The target is a DUF2188 domain-containing protein from Actinomycetes.

Target sequence: MSERHVVPDRATGGGWKVTGADSAESQTATQADAIDEAEQELRHSGGGELLIHGLRGQVCDKRLVQSRTEEA

Starting antibody Fv, with VH and VL each numbered sequentially: VH: EVQLVQSGAEVKKPGSSVKVSCKASGGTFSNSAISWVRQAPGQGLEWMGGILPYFGTANYAQKFQGRVTITADESTSTAYMELSSLRSEDTAVYYCARVLFTITGTDEVSWGQGTLVTVSS VL: NFMLTQPHSVSESPGKTVTISCTRSSGDIGFYYVYWYQQRPGSAPTTVIYRRDKRASGVPDRFSGSIDSSSNSASLTISGLKTEDEADYYCQSTKRSIGDSVFGGGTKLTVL

In silico complex, binder last:
């Protein structure tokens, strides 16, 4: 099971990014877009846990994301 | 080490509303999920709804949709549950429960002491 | 929009093992959070198992949680059963977010 984080992107001052060991580390303008990207990464990497961080770095939500292969 | 303290018992008439509070002491409120769960006399636990205080977003069980409102006030670390159009079958103990999120995956879960709401004429 | 089904009651003798099931009506239970709670009469619930199989702090290791994908169920297993284990037990499972969930109907455990 993989793990991904959605965190504020300090370099952009208002952007968001996806992190994790095998993440593409996508950057997005909004938290919602980063969440969507992180969920896609998890679906393609066998599923796992998504930790969503707030603006101060605190975890504000956790989700389990199902693998894409199990949907098929 | 983290406590949830709920408001006191209430006696209500049918057709009225009740608002129960749940104050968190210790820990950080914004890294939590707060659930409201009730238990009628001799019955099991029934999830009513929950809120993610950081986002202010609430989810409700279908049974209570339209009658329940769950809110959170981060400045006072207090969550609220308001149930309207009360009926006798709403007589129950109402609990709040908090799941505290951690990076390491240890998610502390705390329960409030419960609030008895009695609906009678 | 899913239900969790538990047996209404189970009983077993001290020293034996009991298993309480919790069946999810839709969605693969293995991809959702599962919690187990213990409730003694007159008291608020306390957490026994979180995240499917993790024991909460202070819970003896004779309590364990597991998932069975083939029956789409979670189980709470109590080995070395003690009279103090007599209580009501509830499972809880979530939708995608931990802030959106459902409770099972509860199981009364009697220790004979």
């Amino acid at each position: 099971m993989s793990e991904r984080h959605v965190v504020p992107d300090r370099a952009t001052g208002g952007g968001w990014k996806v992190t994790g060991a095998d993440s593409a580390e996508s950057q997005t303008a909004t938290q919602a877009d980063a969440i969507d990207e992180a969920e896609q990464e998890l679906r393609h990497s066998g599923g796992g846990e998504l930790l969503i961080h707030g603006l101060r770095g605190q975890v504000c939500d956790k989700r389990l994301v199902q693998s894409r292969t199990e949907e098929a | 080490e983290v406590q949830l303290v709920q408001s006191g018992a209430e006696v209500k008439k049918p057709g009225s509303s009740v608002k129960v509070s749940c104050k968190a002491s210790g820990g950080t409120f914004s890294n939590s999920a707060i659930s409201w769960v009730r238990q009628a006399p001799g019955q099991g636990l029934e999830w009513m709804g929950g809120i993610l205080p950081y986002f202010g977003t609430a989810n409700y069980a279908q049974k209570f949709q339209g009658r329940v409102t769950i809110t959170a006030d981060e400045s006072t670390s207090t969550a609220y549950m308001e149930l309207s159009s009360l009926r006798s079958e709403d007589t129950a103990v109402y609990y709040c429960a908090r799941v505290l999120f951690t990076i390491t995956g240890t998610d502390e879960v705390s329960w409030g002491q419960g609030t008895l709401v009695t609906v009678s004429s | 929009n899913f239900m969790l089904t538990q047996p209404h009651s189970v009983s077993e003798s001290p020293g034996k093992t009991v298993t309480i099931s919790c069946t999810r009506s839709s969605g693969d239970i293995g991809f959702y959070y599962v919690y187990w709670y213990q409730q003694r009469p007159g008291s608020a619930p306390t957490t026994v198992i979180y995240r499917r199989d993790k024991r909460a702090s202070g819970v003896p290791d004779r309590f364990s949680g597991s998932i069975d994908s083939s029956s789409n169920s979670a189980s709470l297993t109590i080995s070395g059963l003690k009279t103090e284990d007599e209580a009501d037990y509830y499972c809880q499972s979530t939708k995608r977010s931990i802030g959106d969930s459902v409770f099972g109907g509860g199981t009364k455990l009697t220790v004979l």

All structures and binding changes here come from a computational model's predictions, and none is measured.

## Round 1: VH Y54K

VH Y54, in CDR-H2, rests against target G54 and C60 and hydrogen-bonds to the backbone of target L55. Does VH Y54K reduce predicted binding?

Result: Yes, sharply. The model cannot place this variant reliably, so its contacts are unknown. A flexible, charged lysine is probably a poor substitute for a flat ring here. The starting design remains the incumbent, the best so far.

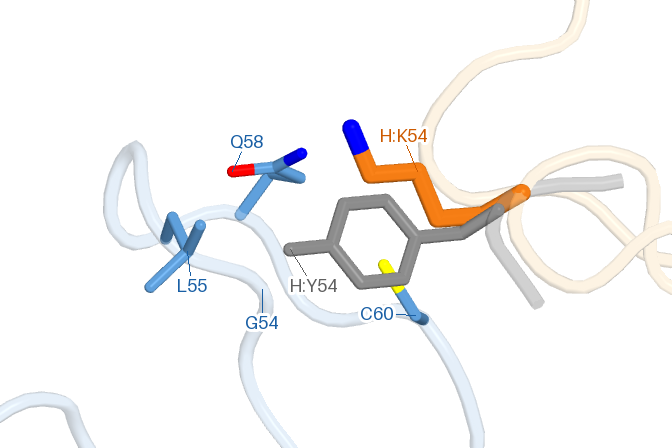
VH Y54K, with the old side chain in gray, the new one in orange, and target G54, L55, Q58 and C60 in blue. Throughout, dashed lines are the polar contacts of just the one model drawn; the text follows the consensus of the predictions, so the two can differ.

## Round 2: VH F101R

VH F101, in CDR-H3, lies along target V59, C60, D61 and K62. If we introduced VH F101R, should we expect the binder to improve?

Result: No, expect a steep decline. No dependable bound arrangement emerges. Arginine presumably gives up the ring's broad packing while bringing a positive charge near target K62.

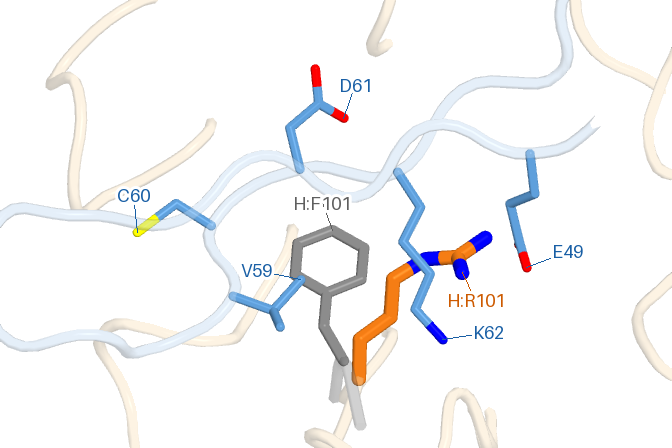
VH F101R, overlaid on the earlier design's pose, with target E49 and V59 through K62.

## Round 3: VH Y54T

Threonine offers a hydroxyl but lacks the ring that VH Y54 sets against target G54 and C60. VH Y54T: keep or toss?

Result: Toss; predicted binding worsens. The variant's placement is uncertain, but threonine is probably too short to cover the same surface.

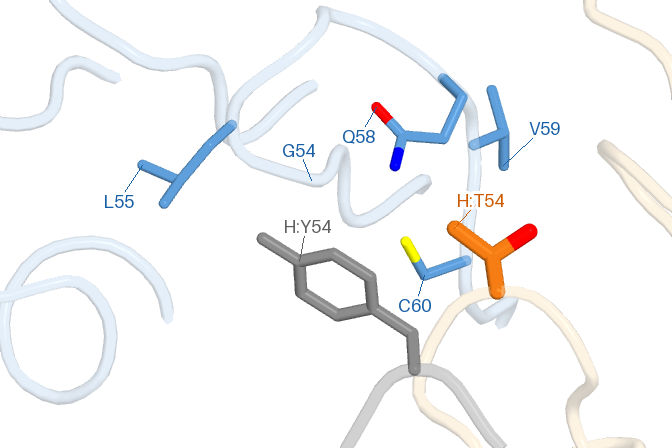
VH Y54T with target G54, L55, Q58, V59 and C60.

## Round 4: VL R96G

VL R96, in CDR-L3, forms a salt bridge with E39 on a target helix, yet sits near the positive target residues R43 and R63. Were the binder to carry VL R96G, how would it fare against the incumbent?

Result: It is predicted to be on par, so arginine stays. Glycine only grazes target K62, and VL F31 loses contact with target E70. Relief from charge repulsion may offset the lost salt bridge.

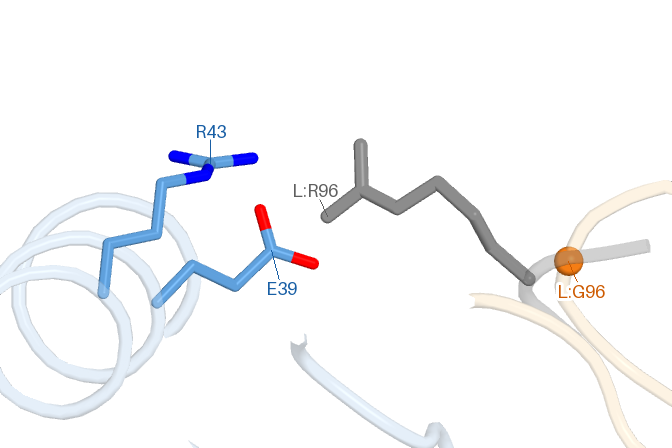
VL R96G with target E39 and R43.

## Round 5: VH N31F

VH N31, in CDR-H1, leans on Q58 in a target loop. Is VH N31F expected to enhance or reduce affinity?

Result: It is expected to reduce it. The model gives no trustworthy pose from which to read contacts. A bulky ring may fit poorly beside this loop.

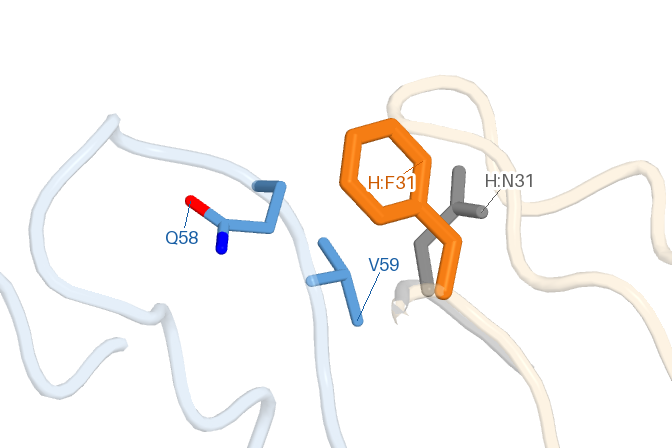
VH N31F with target Q58 and V59.

## Round 6: VH N31S

Serine puts a smaller polar group where VH N31 meets target Q58. Does VH N31S reduce predicted binding?

Result: No, it increases it, and this variant becomes the incumbent. VH S31 hydrogen-bonds to the backbone of target V59. Its compact side chain probably lets the hydroxyl approach the main chain without crowding the loop.

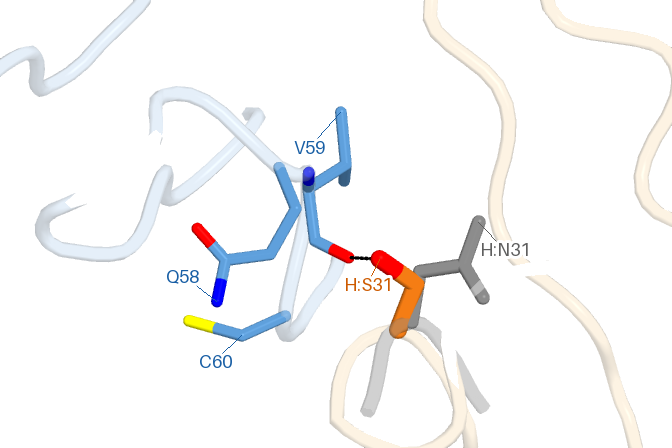
VH N31S with target Q58, V59 and C60.

## Round 7: VH G105A

VH G105, in CDR-H3, makes only glancing contact with target K62. If we introduced VH G105A, should we expect an improvement?

Result: Yes, better binding is expected, and the swap joins VH N31S in the incumbent. Alanine has no consistent target contact itself, but neighboring VH T104 gains a hydrogen bond from its backbone to target K62. Being less flexible than glycine, alanine may hold the loop in a shape suited to that bond.

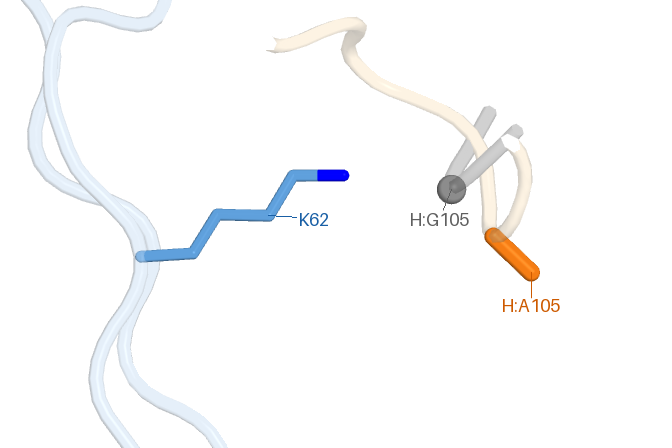
VH G105A with target K62.

## Round 8: VH S32K

VH S32, in CDR-H1, just brushes target C60. VH S32K: keep or toss, binding-wise?

Result: Toss; predicted binding worsens greatly. Lysine finds no stable partner on the target, and two hydrogen bonds disappear: VH Y54 to target L55, and VH T104 to target K62. The long, charged side chain may disturb the surrounding binder loops.

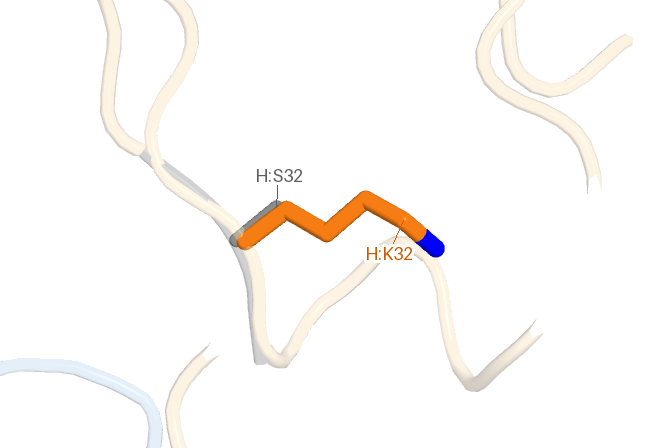
VH S32K, with no target residue near enough to be drawn.

## Round 9: VL Y32I

VL Y32, in CDR-L1, skims target L64 and Q66. Were the binder to carry VL Y32I, how would it compare with the incumbent?

Result: Predicted binding is about level, and tyrosine stays. Isoleucine retains only a faint contact with target L64, suggesting that neither side chain contributes much directly.

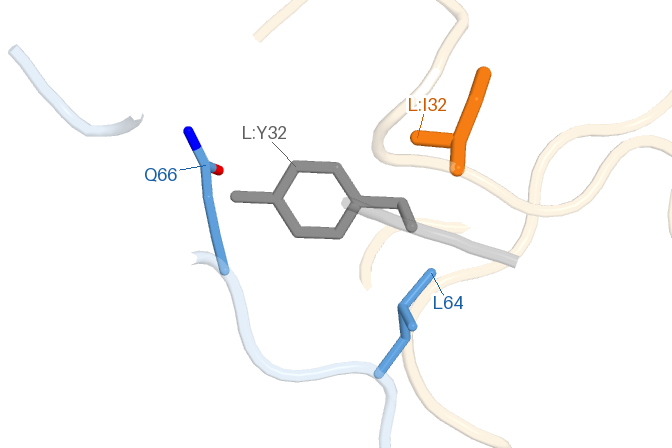
VL Y32I with target L64 and Q66.

## Round 10: VL F31Y

VL F31, also in CDR-L1, sits against target M1, Q66 and E70. Is VL F31Y expected to be affinity-enhancing or affinity-reducing?

Result: It is expected to be neither, so the incumbent stands. Tyrosine still meets target Q66 and E70 but leaves M1. The added hydroxyl appears to bring no net benefit.

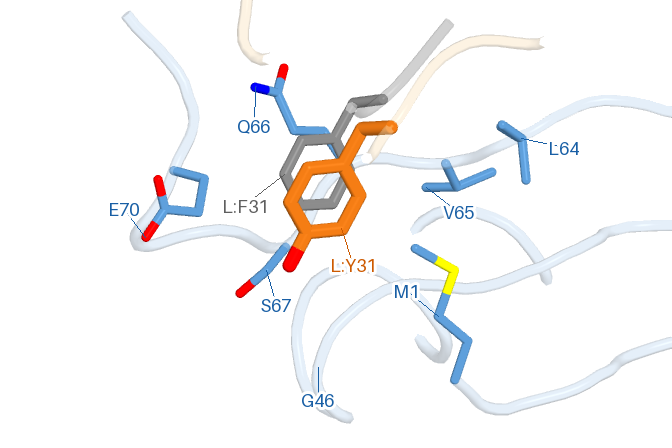
VL F31Y with target residues including M1, Q66 and E70.

## Round 11: VH S31M

The incumbent's VH S31 hydrogen-bonds to the main chain of target V59. Does VH S31M reduce predicted binding?

Result: Yes, it does. Methionine rests on target Q58 instead, and VH S30 loses its hydrogen bond to that residue. VL S97 gains one to the backbone of target K62, apparently too little to repay the polar contacts lost in CDR-H1.

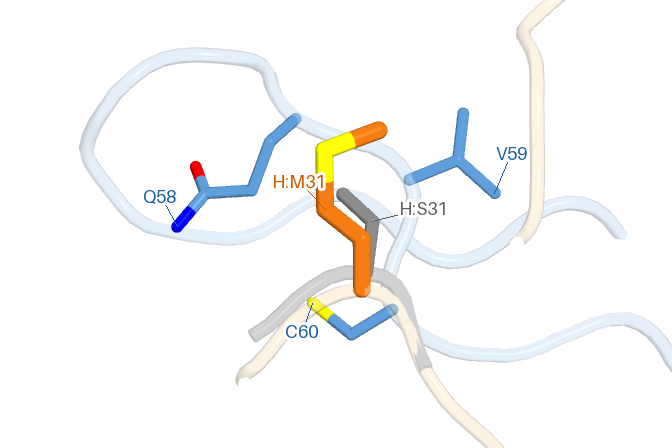
VH S31M with target Q58, V59 and C60.

## Round 12: VL Y33W

VL Y33, in CDR-L1, hydrogen-bonds to target E49 and presses against target E49, K62, R63 and L64. Should we expect VL Y33W to improve the binder?

Result: No, expect no meaningful change, and tyrosine stays. Tryptophan contacts target E49 and L64 without the hydrogen bond. Meanwhile, VH Y54 takes over contact with target Q31 from VH F55 and loses its bond to target L55. Aromatic packing may compensate, which suggests that neither hydrogen bond is indispensable.

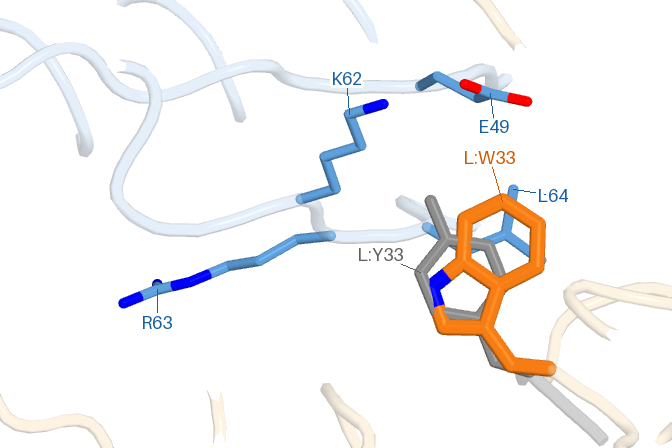
VL Y33W with target E49, K62, R63 and L64.

## Round 13: VL R52I

VL R52, in CDR-L2, scarcely reaches target M1 and L64. VL R52I: keep or toss?

Result: Either, since predicted binding is essentially unaffected; the incumbent retains arginine. Isoleucine makes no lasting target contact, while VL S97 gains a hydrogen bond to the backbone of target K62. The swapped position seems too peripheral to matter much.

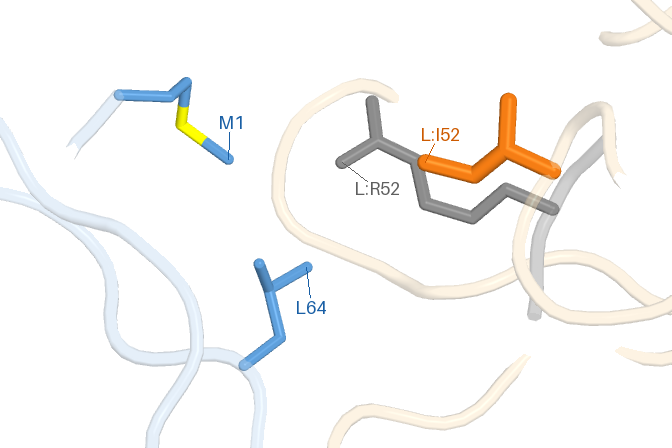
VL R52I with target M1 and L64.

## Round 14: VH Y54L

VH Y54 covers target G54 and C60 and bonds to the backbone of target L55. Were the binder to carry VH Y54L, a hydrophobic swap with no ring, how would it fare?

Result: It is predicted to be far worse than the incumbent. Leucine keeps only the contact with target C60, and a new salt bridge between VH E74 and target R56 does not rescue it. Taken with lysine and threonine, this suggests that the site favors tyrosine's reach and flat shape. These swaps do not separate the ring's contribution from the hydroxyl's.

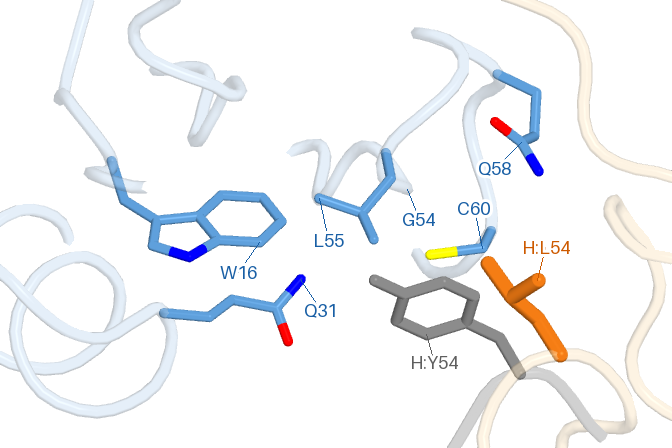
VH Y54L with target residues including G54, L55 and C60.

## Round 15: VL F31W

Tryptophan enlarges the ring that VL F31 presents to target M1, Q66 and E70. Is VL F31W expected to enhance or reduce affinity?

Result: It is expected to enhance it, and the swap enters the incumbent. Tryptophan keeps target M1 and Q66, gives up E70, and adds G47, V65 and S67. Its broader face probably spans these target loops more fully than phenylalanine or tyrosine can.

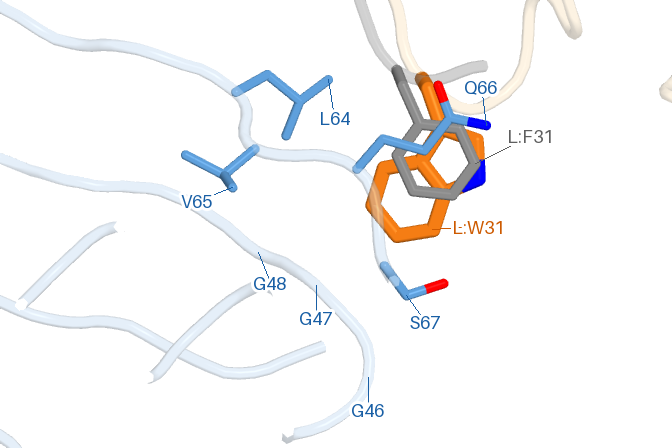
VL F31W with target residues including G47, V65, Q66 and S67.

## Round 16: VH F101P

The ring of VH F101 lines the target from V59 to K62, mostly along a strand. Does VH F101P reduce predicted binding?

Result: Yes, severely. The model settles on no reliable complex. Proline may distort CDR-H3, but it shares the loss of the aromatic ring with arginine, making lost packing a plausible cause of both declines.

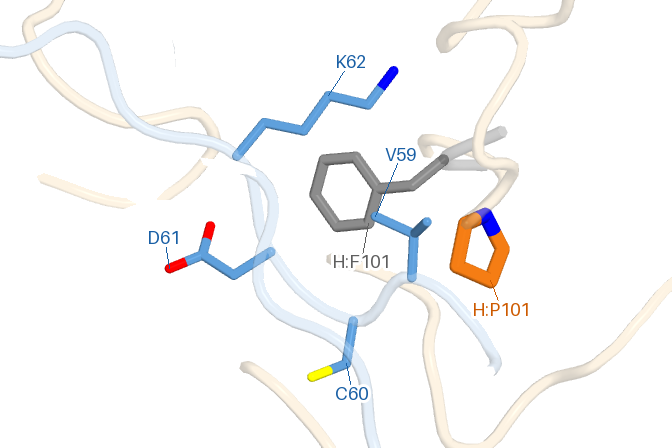
VH F101P, overlaid on the earlier design's pose, with target V59, C60, D61 and K62.

## Round 17: VH S32F

VH S32 has only marginal contact with target C60. If we introduced VH S32F, should we expect the binder to improve?

Result: No, expect a decline. Phenylalanine gains no persistent hold on the target, and the contacts do not explain the drop. Since lysine also fares poorly, room within the binder may be limited here.

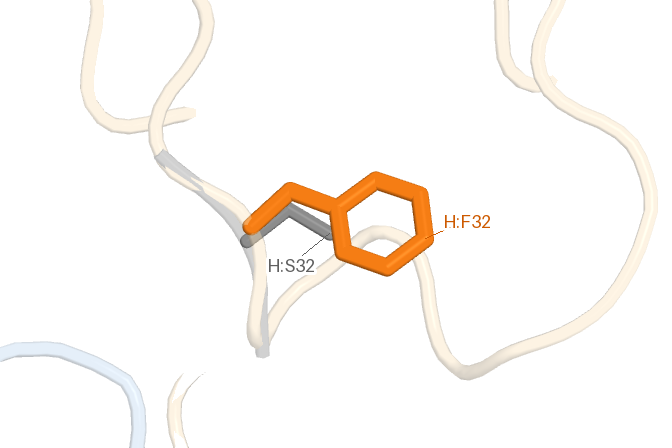
VH S32F, with no target residue close enough to show.

## Round 18: VH S31T

VH S31 bonds through its hydroxyl to the backbone of target V59, and threonine retains a hydroxyl while adding a methyl group. VH S31T: keep or toss?

Result: Toss; predicted binding worsens. Threonine lies against target Q58 without the V59 bond, and VL S97 loses its hydrogen bond to target D61. The extra methyl may keep the hydroxyl from lining up as serine's does.

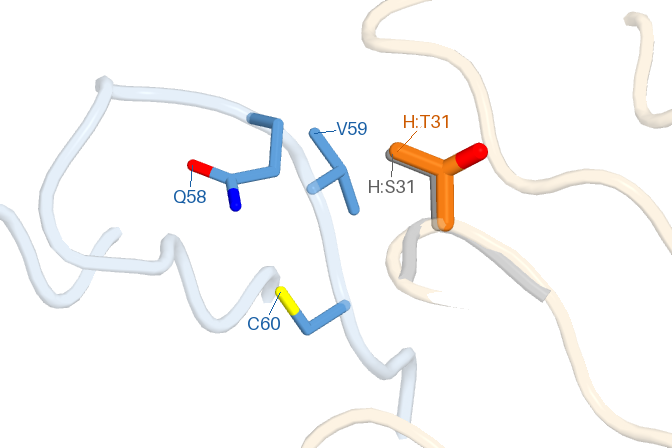
VH S31T with target Q58, V59 and C60.

## Which design ranks highest?

The last incumbent carries VH N31S + VH G105A + VL F31W. It is predicted to bind far better than the starting design, with moderate confidence in the modelled interface.

Final sequence: VH: EVQLVQSGAEVKKPGSSVKVSCKASGGTFSSSAISWVRQAPGQGLEWMGGILPYFGTANYAQKFQGRVTITADESTSTAYMELSSLRSEDTAVYYCARVLFTITATDEVSWGQGTLVTVSS VL: NFMLTQPHSVSESPGKTVTISCTRSSGDIGWYYVYWYQQRPGSAPTTVIYRRDKRASGVPDRFSGSIDSSSNSASLTISGLKTEDEADYYCQSTKRSIGDSVFGGGTKLTVL

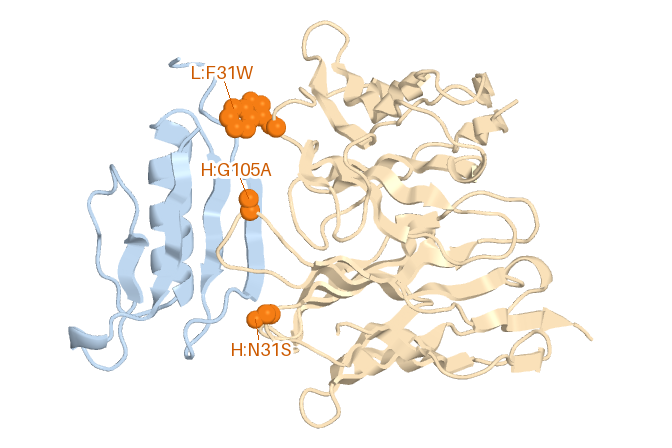
The whole final complex, with the target in pale blue, the binder in pale orange, and side chains that differ from the start as orange spheres.

## What does this target want from a binder?

The predictions favor aromatic side chains along the target's stretch from G54 to S67: tyrosine at VH 54 against target G54 and C60, phenylalanine at VH 101 along target V59 to K62, and tryptophan at VL 31 across the loops bearing target G47 and Q66.

Beside these rings, they favor small residues that support hydrogen bonds involving backbone atoms. Serine at VH 31 reaches target V59, and alanine at VH 105 appears to help VH T104 engage target K62. Salt bridges from VH D107 to target K62 and from VL R51 to target E49 also feature in the modelled interface, though no swap tests them.

The predictions argue against stripping the rings from VH 54 or VH 101, and against enlarging the serines at VH 31 or VH 32. At VH 31, even one extra methyl is unfavorable. VL 32, 33, 52 and 96 each tolerate the one swap tried, with no predicted gain.